Reading an antibody interface on a HicA toxin

A phenylalanine stands out on one face of this HicA-family addiction module toxin, an aromatic ring on a strand in a site otherwise rich in lysine, arginine and aliphatic side chains. That face is the target of an antibody Fv, which we follow through a series of mutations. Every structure and binding effect here comes from computation, and none has been measured.

The target sequence: MPKSLAISGKKLIQILGRCGFMVKRSSSSHFLLEHVDGRITTIPLHANRDLPKGTLKAILRDIKITNDQLQKLL

The starting antibody: VH: EVQLVESGGALVQPGRSLRLSCAASGFTFRKDVMHWVRQAPGKGLEWVSGISESGRYTGYADSVKGRFTISRDNAKNSLYLQVNSLRAEDTALYYCVKQYHFYSGFSIKSAIFDYWGQGTLVTVSS VL: DIVMTQFPLSLPVTPGEPASISCRSSQSLQLSEDIYGLDWYLQKPGQSPQLLIYLNFVFFSGVPDRFSGSGSGTDFTLKISRVEAEDVGVYYCMQSVSGRTFGQGTRLEIK

Predicted structure:
């Protein structure tokens, strides 16, 4: 099973929404999501394209979710 | 926990008036836009009225303009709907509804109803 | 005023099978690129409505992954990949682009 994840910003926003993150701010290409526990991240939304790996890694670090945890939420 | 508790619904004759109330808790009431949404028995949902955070701006559905007045008391965390000149078609369960609060600078105009009360029933019958 | 039309109005389904609910608006609901002012609510029997999906694609907290929202412009769809007994109720779409208008509702029932 490959460990690298490919996920779009749209799909990640959907997953995080179910986990209790709410959209609090939006620019033309970025969504700020915040959880009531204080976790915050910004996710680029680009036409169903997969997030750059470095961007995904930074987002997962912001929200304290491991790659394994994210894969279980797919 | 967000809670919205409506009261004031009753059985009344056409042409009469009622004052509906909603007690809010579990959030900073003064920071959130509030709404009334109604549902006639066995029917769908209809937006009735909305009021801005400070109470300065209000909006009404065409079906209730001139007869209904929305207001709020931020010191009491309370939302109100004065319903005058009631008609049979105003018979409905009236929901107190919270609009989701976006941070300032949010460029998207949207009204998202994230929490709803249990409703208070107004029956208008001769 | 933007008119919201839902179909079907009644949707009996067998548990475990997919369901699809359509919502059409009389005007575009586009707010910006890929963002639409279209929300979905579920009213379970005897309960108040609850938010499922907002801005067409964002799930509210606790919504199961079998739900999905799609569509653009004036045509939107809520899909349930495998219907469960707890999904019974009336589904409403709502627009908030110009005023606030609900669709007439789709009653999902287990047959």
């Amino acid at each position: 099973m490959p460990k690298s994840l490919a996920i779009s910003g749209k799909k990640l926003i959907q997953i995080l929404g179910r986990c209790g993150f709410m959209v609090k701010r939006s620019s033309s290409s970025h969504f700020l999501l915040e959880h009531v526990d204080g976790r915050i991240t910004t996710i680029p939304l680009h036409a169903n394209r997969d997030l750059p790996k470095g961007t995904l890694k930074a987002i997962l670090r912001d929200i304290k979710i491991t790659n394994d945890q994210l894969q279980k939420l797919l | 926990e967000v809670q919205l508790v409506e009261s004031g619904g009753a059985l009344v004759q056409p042409g009469r008036s009622l004052r509906l109330s909603c007690a809010a808790s579990g959030f900073t009431f003064r920071k959130d836009v509030m709404h009334w949404v109604r549902q006639a028995p066995g029917k769908g949902l209809e937006w009735v009225s909305g009021i801005s955070e400070s109470g300065r701006y209000t909006g009404y559905a065409d079906s209730v303009k001139g007869r209904f007045t929305i207001s709020r008391d931020n010191a009491k965390n309370s939302l109100y709907l004065q319903v005058n000149s009631l008609r049979a078609e105003d018979t409905a369960l009236y929901y107190c509804v919270k609009q989701y609060h976006f941070y300032s600078g949010f460029s998207i105009k949207s009204a998202i109803f994230d929490y709803w009360g249990q409703g208070t029933l107004v029956t208008v019958s001769s | 005023d933007i008119v919201m039309t839902q179909f079907p109005l009644s949707l009996p389904v067998t548990p475990g099978e997919p369901a699809s609910i359509s919502c059409r608006s009389s005007q575009s609901l586009q707010l910006s690129e890929d963002i639409y002012g279209l929300d979905w609510y579920l009213q379970k029997p005897g309960q108040s409505p609850q938010l499922l999906i907002y801005l067409n694609f964002v799930f509210f907290s606790g919504v199961p992954d079998r739900f999905s929202g799609s569509g653009s412009g004036t045509d939107f769809t809520l899909k349930i990949s495998r219907v469960e007994a707890e999904d019974v109720g009336v589904y409403y779409c709502m627009q908030s682009v110009s005023g606030r208008t609900f669709g007439q509702g789709t009653r999902l029932e287990i047959k």

Residues are numbered sequentially along each chain, without an antibody numbering scheme. The phenylalanine is target F31. Near it are a helix carrying target K10, I13, Q14 and R18, and a strand running from M22 to S26. At the start, the third heavy-chain loop, CDR-H3, lies against that strand, while the second light-chain loop, CDR-L2, covers the helix. Each candidate is made from the best design so far, the incumbent, and compared with it.

Light-chain D34 begins by grazing target L45 and A47, and light-chain V58 rests against target I13 and V23. Is binding gained or reduced with light-chain D34->L/V58->I? Neither; it is predicted to be about the same. The leucine settles against target L45, H46 and A47, while the isoleucine keeps I13 but loses V23. A gain at one position may offset a loss at the other, or neither may matter much. The starting design stays.

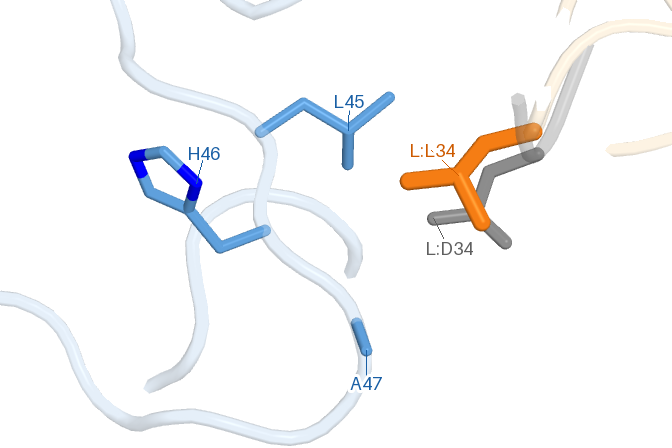
Light-chain D34->L beside target L45, H46 and A47, with the old side chain gray, the new one orange and the target residues blue. Each close-up shows one of several predicted models, with close polar atoms joined by dashes; the discussion ignores those that don't recur across predictions.

Heavy-chain V33, in CDR-H1, has no lasting contact with the target. Is V33->A a good idea or a bad one for binding? Neither, really: predicted binding holds steady. Alanine does not reach the target either, which probably explains the indifference, although light-chain F60 loses its contact with target M22. The mutation is not kept.

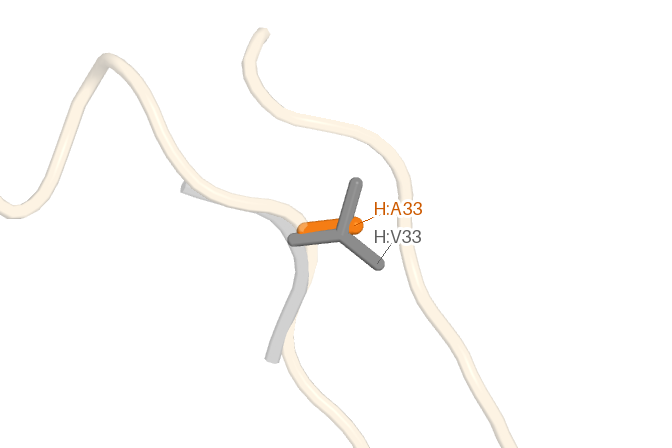
Heavy-chain V33->A, with no target residue near enough to be drawn.

Light-chain S61, in CDR-L2, just brushes target G17 and G20. What is the likely effect of S61->R? Likely no real change. Despite its length and charge, arginine makes the same faint contact with the two glycines and seems to find no partner. The incumbent keeps its serine.

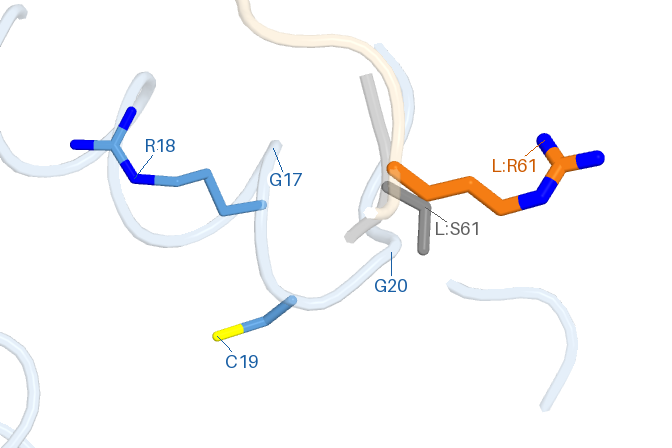
Light-chain S61->R near target G17, R18, C19 and G20.

Would the antibody bind better or worse if that serine, at the edge of target G17 and G20, were trimmed by light-chain S61->A? Neither; binding is expected to be similar. Alanine skims the same glycines. With serine, arginine and alanine all faring alike, this side chain appears to contribute little, and the incumbent stands.

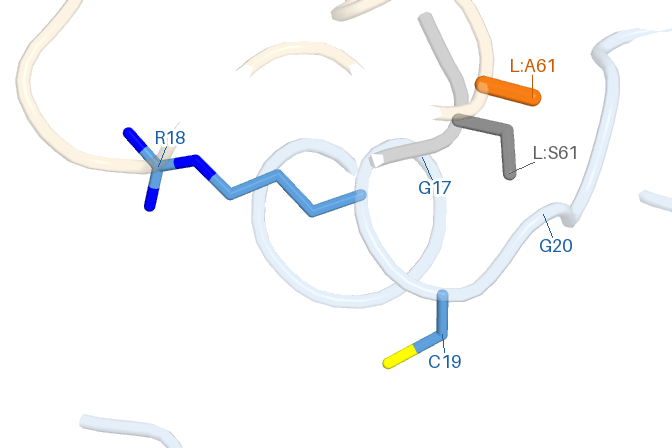
Light-chain S61->A near target G17, R18, C19 and G20.

Heavy-chain Y103 lies against target K24, pairs with it through a backbone hydrogen bond, and also hydrogen-bonds to target E34. Light-chain I35, in CDR-L1, leans on target F31. How does binding come out with heavy-chain Y103->R/light-chain I35->V? Essentially unchanged, in the prediction. Arginine keeps the K24 contacts and forms a salt bridge with E34, valine still reaches F31, and heavy-chain S107 gains a backbone pairing with target S26. Each replacement seems to do roughly its predecessor's job, and neither is carried forward.

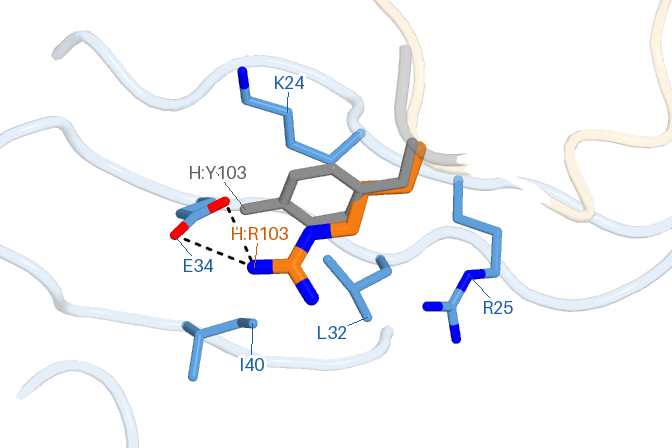
Heavy-chain Y103->R with target K24, R25, L32, E34 and I40.

Light-chain I35 therefore still sits on target F31, while light-chain F59 lies across Q14 and R18 of the target helix. Is binding gained or reduced with light-chain I35->A/F59->Y? Gained, by prediction, and this candidate becomes the incumbent. Alanine all but lets go of F31, and tyrosine keeps Q14 and R18. Meanwhile light-chain F57 trades its packing against target Q14 for contact with target L45. The smaller alanine may give that ring room to settle, and a tyrosine hydroxyl may suit the polar helix surface. Because the mutations arrive together, neither can take the credit alone.

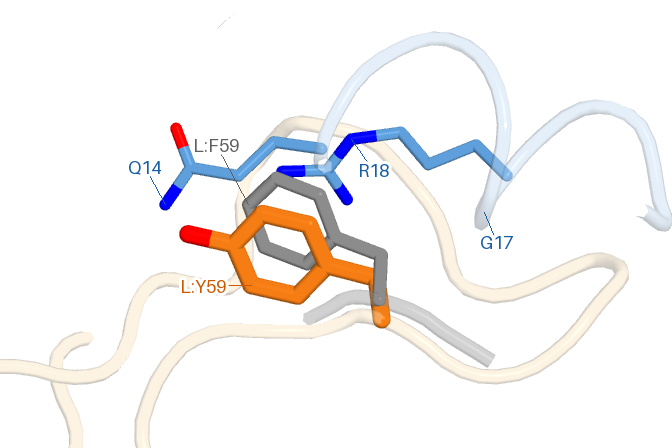
Light-chain F59->Y with target Q14, G17 and R18.

Heavy-chain I108 touches target S26. Light-chain Y54, a framework residue, covers target M22 and V23 and hydrogen-bonds to the V23 backbone. What is the likely effect of heavy-chain I108->R/light-chain Y54->D? Likely a large loss in binding. The complex can no longer be modelled reliably, so there are no new contacts to read. Replacing an aromatic ring with a short, charged side chain beside methionine and valine is plausibly costly, as is bringing arginine toward a strand that already bears target K24 and R25. Either or both could be responsible, and both are dropped.

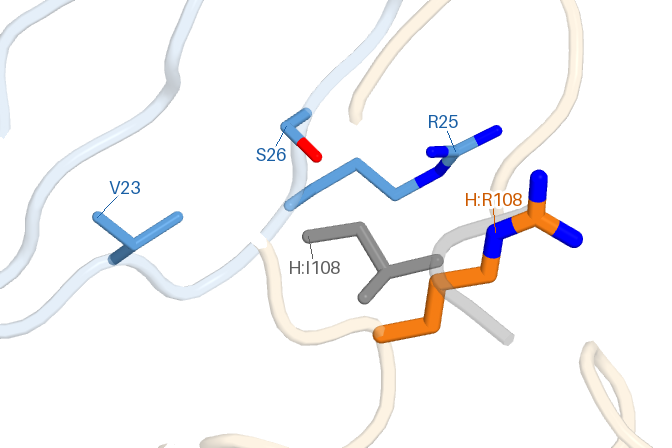
Heavy-chain I108->R with target V23, R25 and S26.

The incumbent's light-chain Y59 spans target Q14 and R18. Would the antibody bind better or worse after Y59->Q? Worse, according to the prediction. Glutamine holds on to R18 but loses Q14, and the backbone hydrogen bonds from light-chain F57 to target Q14 and from light-chain G62 to target R18 disappear. New contacts, including a salt bridge between light-chain D65 and target R18, evidently do not compensate. A broad, rigid ring probably seats this loop on the helix better than a flexible amide does, and the tyrosine stays.

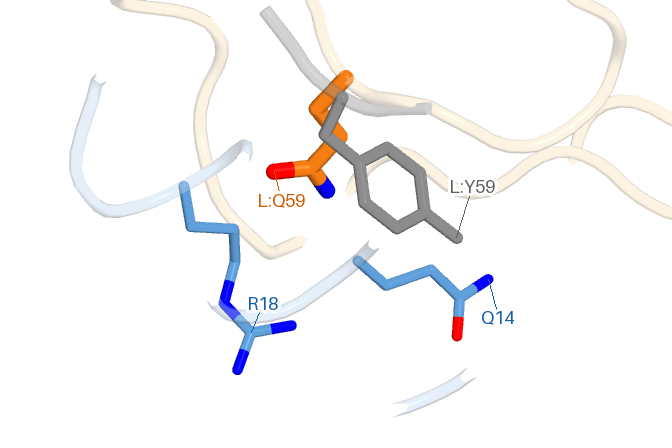
Light-chain Y59->Q with target Q14 and R18.

Light-chain F57 nestles among target K10, I13, F31 and L45, with its backbone hydrogen-bonded to target Q14. How does binding fare with F57->W? Computed binding is about unchanged. Tryptophan keeps all of those contacts and adds packing against Q14, while a few CDR-H3 contacts shift. The site apparently has room for a larger ring but offers little extra for it, so phenylalanine remains.

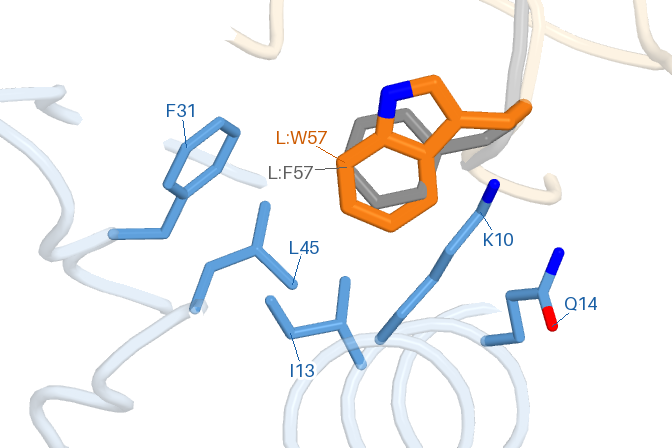
Light-chain F57->W among target K10, I13, Q14, F31 and L45.

In the incumbent, heavy-chain F106 rests against target R25. Is binding gained or reduced with F106->Y? Neither; the prediction is much the same. The tyrosine contacts target S27 instead. A ring that changes partners with so little consequence is probably not a firm anchor, and the mutation is left behind.

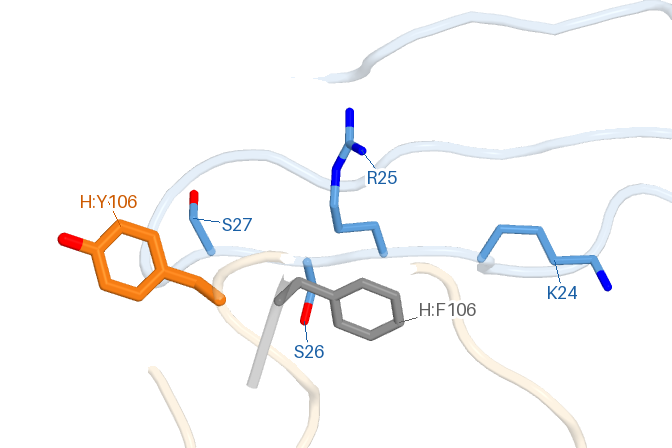
Heavy-chain F106->Y with target K24, R25, S26 and S27.

Heavy-chain Y103 now touches target K24, L32 and E34, hydrogen-bonding to E34 and to the K24 backbone, and light-chain Y59 still lies on target Q14 and R18. Is heavy-chain Y103->Q/light-chain Y59->F a good idea or a bad one? Neither, really: modelled binding holds steady. Glutamine gives up the tyrosine's side-chain contacts and lies against target R25, but preserves the backbone pairing with K24. Phenylalanine keeps Q14 and R18, and heavy-chain I108 slips off target S26. Unless opposing effects cancel, this suggests that the backbone matters most at heavy-chain 103 and the ring at light-chain 59. The incumbent is unchanged.

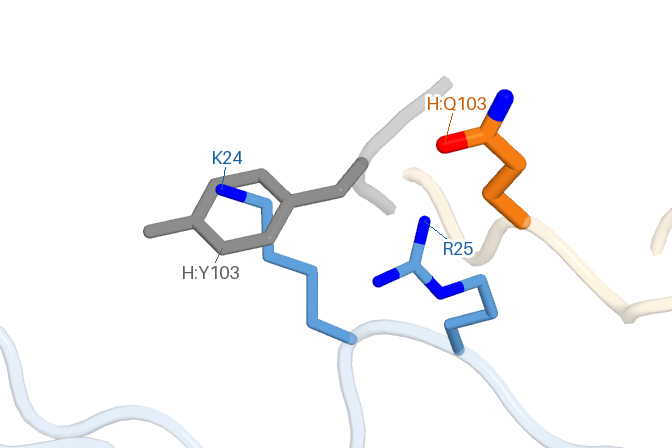
Heavy-chain Y103->Q with target K24 and R25, the old binder laid onto the new pose.

Light-chain F57 still fills the space between target K10, I13, F31 and L45. What is the likely effect of F57->A? A large predicted loss in binding, with no dependable placement of the antibody on the target. A methyl group cannot bridge the helix, strand and loop that the ring touches, so the mutation probably removes a central hydrophobic anchor. It is discarded.

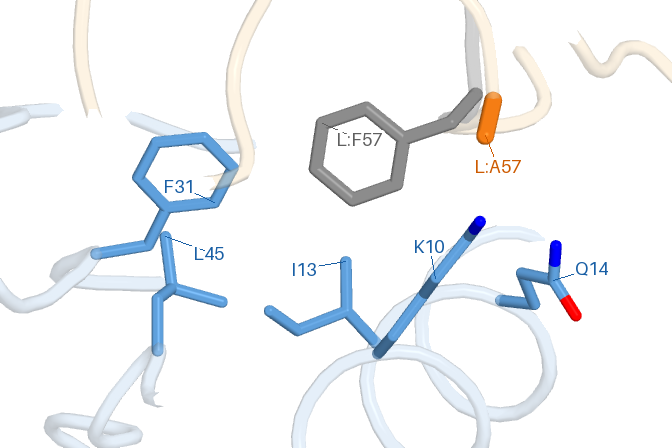
Light-chain F57->A with target K10, I13, Q14, F31 and L45.

Heavy-chain Y100 lies along target M22, V23 and K24, and its hydroxyl hydrogen-bonds to the V23 backbone. Would the antibody bind better or worse after Y100->F? Better, the prediction says, making this the new incumbent. The ring keeps the same neighbours without the hydrogen bond, and the backbone of heavy-chain H101 gains a bond to target K24. A hydroxyl must shed water to enter an interface, and this one may not have repaid that cost. Removing it may also let the loop sit more comfortably on the strand.

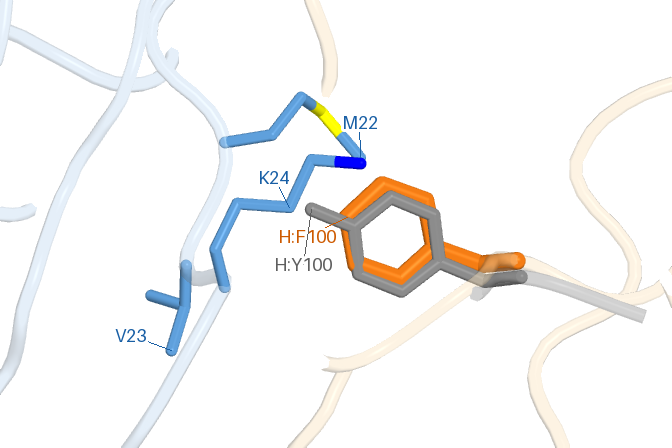
Heavy-chain Y100->F with target M22, V23 and K24.

Light-chain F57 continues to contact target K10, I13, F31 and L45. How does binding come out with F57->L? Impaired, by prediction. Leucine reaches the same residues and keeps the backbone bond to target Q14, so the local contacts alone do not explain the loss. Farther off, light-chain Y54 and F60 both lose target M22, while light-chain D34 gains a bond to the backbone of target A47. Leucine may fill the space less fully than a flat ring, which would fit the results with tryptophan and alanine. Phenylalanine stays.

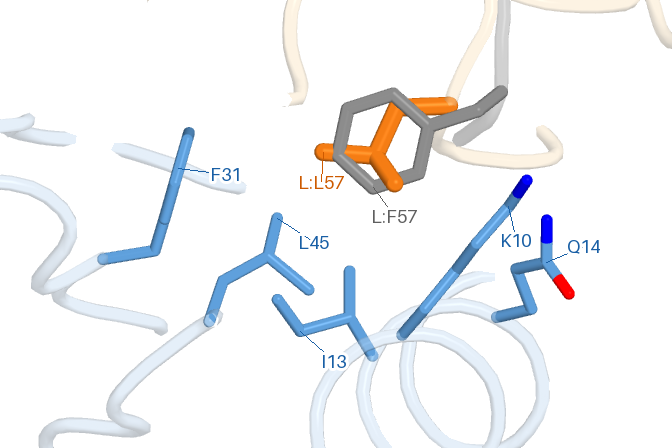
Light-chain F57->L among target K10, I13, Q14, F31 and L45.

Heavy-chain S104, in CDR-H3, hydrogen-bonds through its backbone to target R25. Is binding gained or reduced with S104->V? Gained, in the prediction, and the candidate takes over as incumbent. Valine itself only grazes target S26, but the loop around it rearranges. Heavy-chain F102 gains contact with target R25 and S26, and heavy-chain Y103 adds a backbone pairing with S26 while losing target L32 and its bond to target E34. The bond from heavy-chain H101 to target K24 also goes. Valine is beta-branched and favors an extended backbone, so it may help by shaping the loop to follow the target strand.

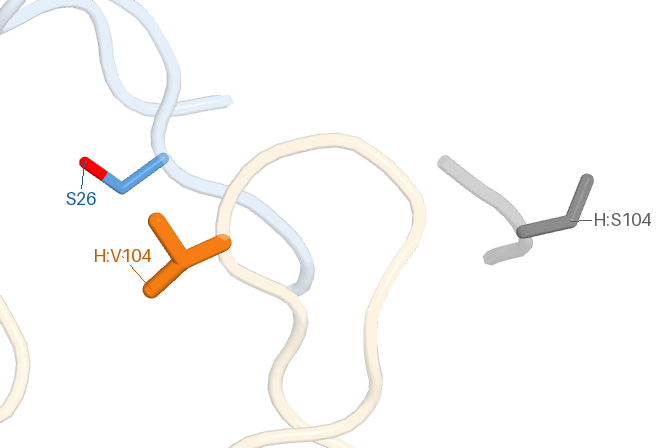
Heavy-chain S104->V with target S26, the old binder laid onto the new pose.

That candidate is the best design overall. It carries heavy-chain Y100->F/S104->V and light-chain I35->A/F59->Y, is predicted to bind far better than the start, and has a confidently modelled interface.

The final antibody: VH: EVQLVESGGALVQPGRSLRLSCAASGFTFRKDVMHWVRQAPGKGLEWVSGISESGRYTGYADSVKGRFTISRDNAKNSLYLQVNSLRAEDTALYYCVKQFHFYVGFSIKSAIFDYWGQGTLVTVSS VL: DIVMTQFPLSLPVTPGEPASISCRSSQSLQLSEDAYGLDWYLQKPGQSPQLLIYLNFVYFSGVPDRFSGSGSGTDFTLKISRVEAEDVGVYYCMQSVSGRTFGQGTRLEIK

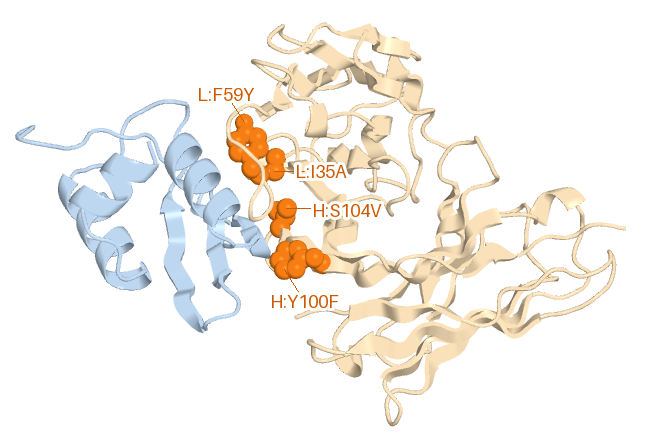
The whole final complex, with the target pale blue, the antibody pale orange and the side chains that differ from the start shown as orange spheres.

So what does this target want from a binder? The predictions favor an aromatic anchor at light-chain 57, set among target K10, I13, F31 and L45, where phenylalanine is enough and tryptophan is tolerated. They favor another ring at light-chain 59, across target Q14 and R18, and the best design pairs tyrosine there with a small alanine at light-chain 35.

Along the target strand from M22 to S26, they favor hydrophobic cover and backbone pairing. Heavy-chain F100 and F102 supply the cover together with light-chain Y54, and phenylalanine is preferred to tyrosine at heavy-chain 100. The pairing comes from the backbone of heavy-chain 103, whose side chain seems adaptable, and appears to be helped by valine at heavy-chain 104.

The substitutions tried at heavy-chain 33 and 106 and light-chain 61 offer little. What the predictions argue against is shrinking light-chain 57 to leucine or alanine, swapping the ring at light-chain 59 for glutamine, and placing charges together at light-chain 54 and heavy-chain 108, where uncharged side chains had met the target strand.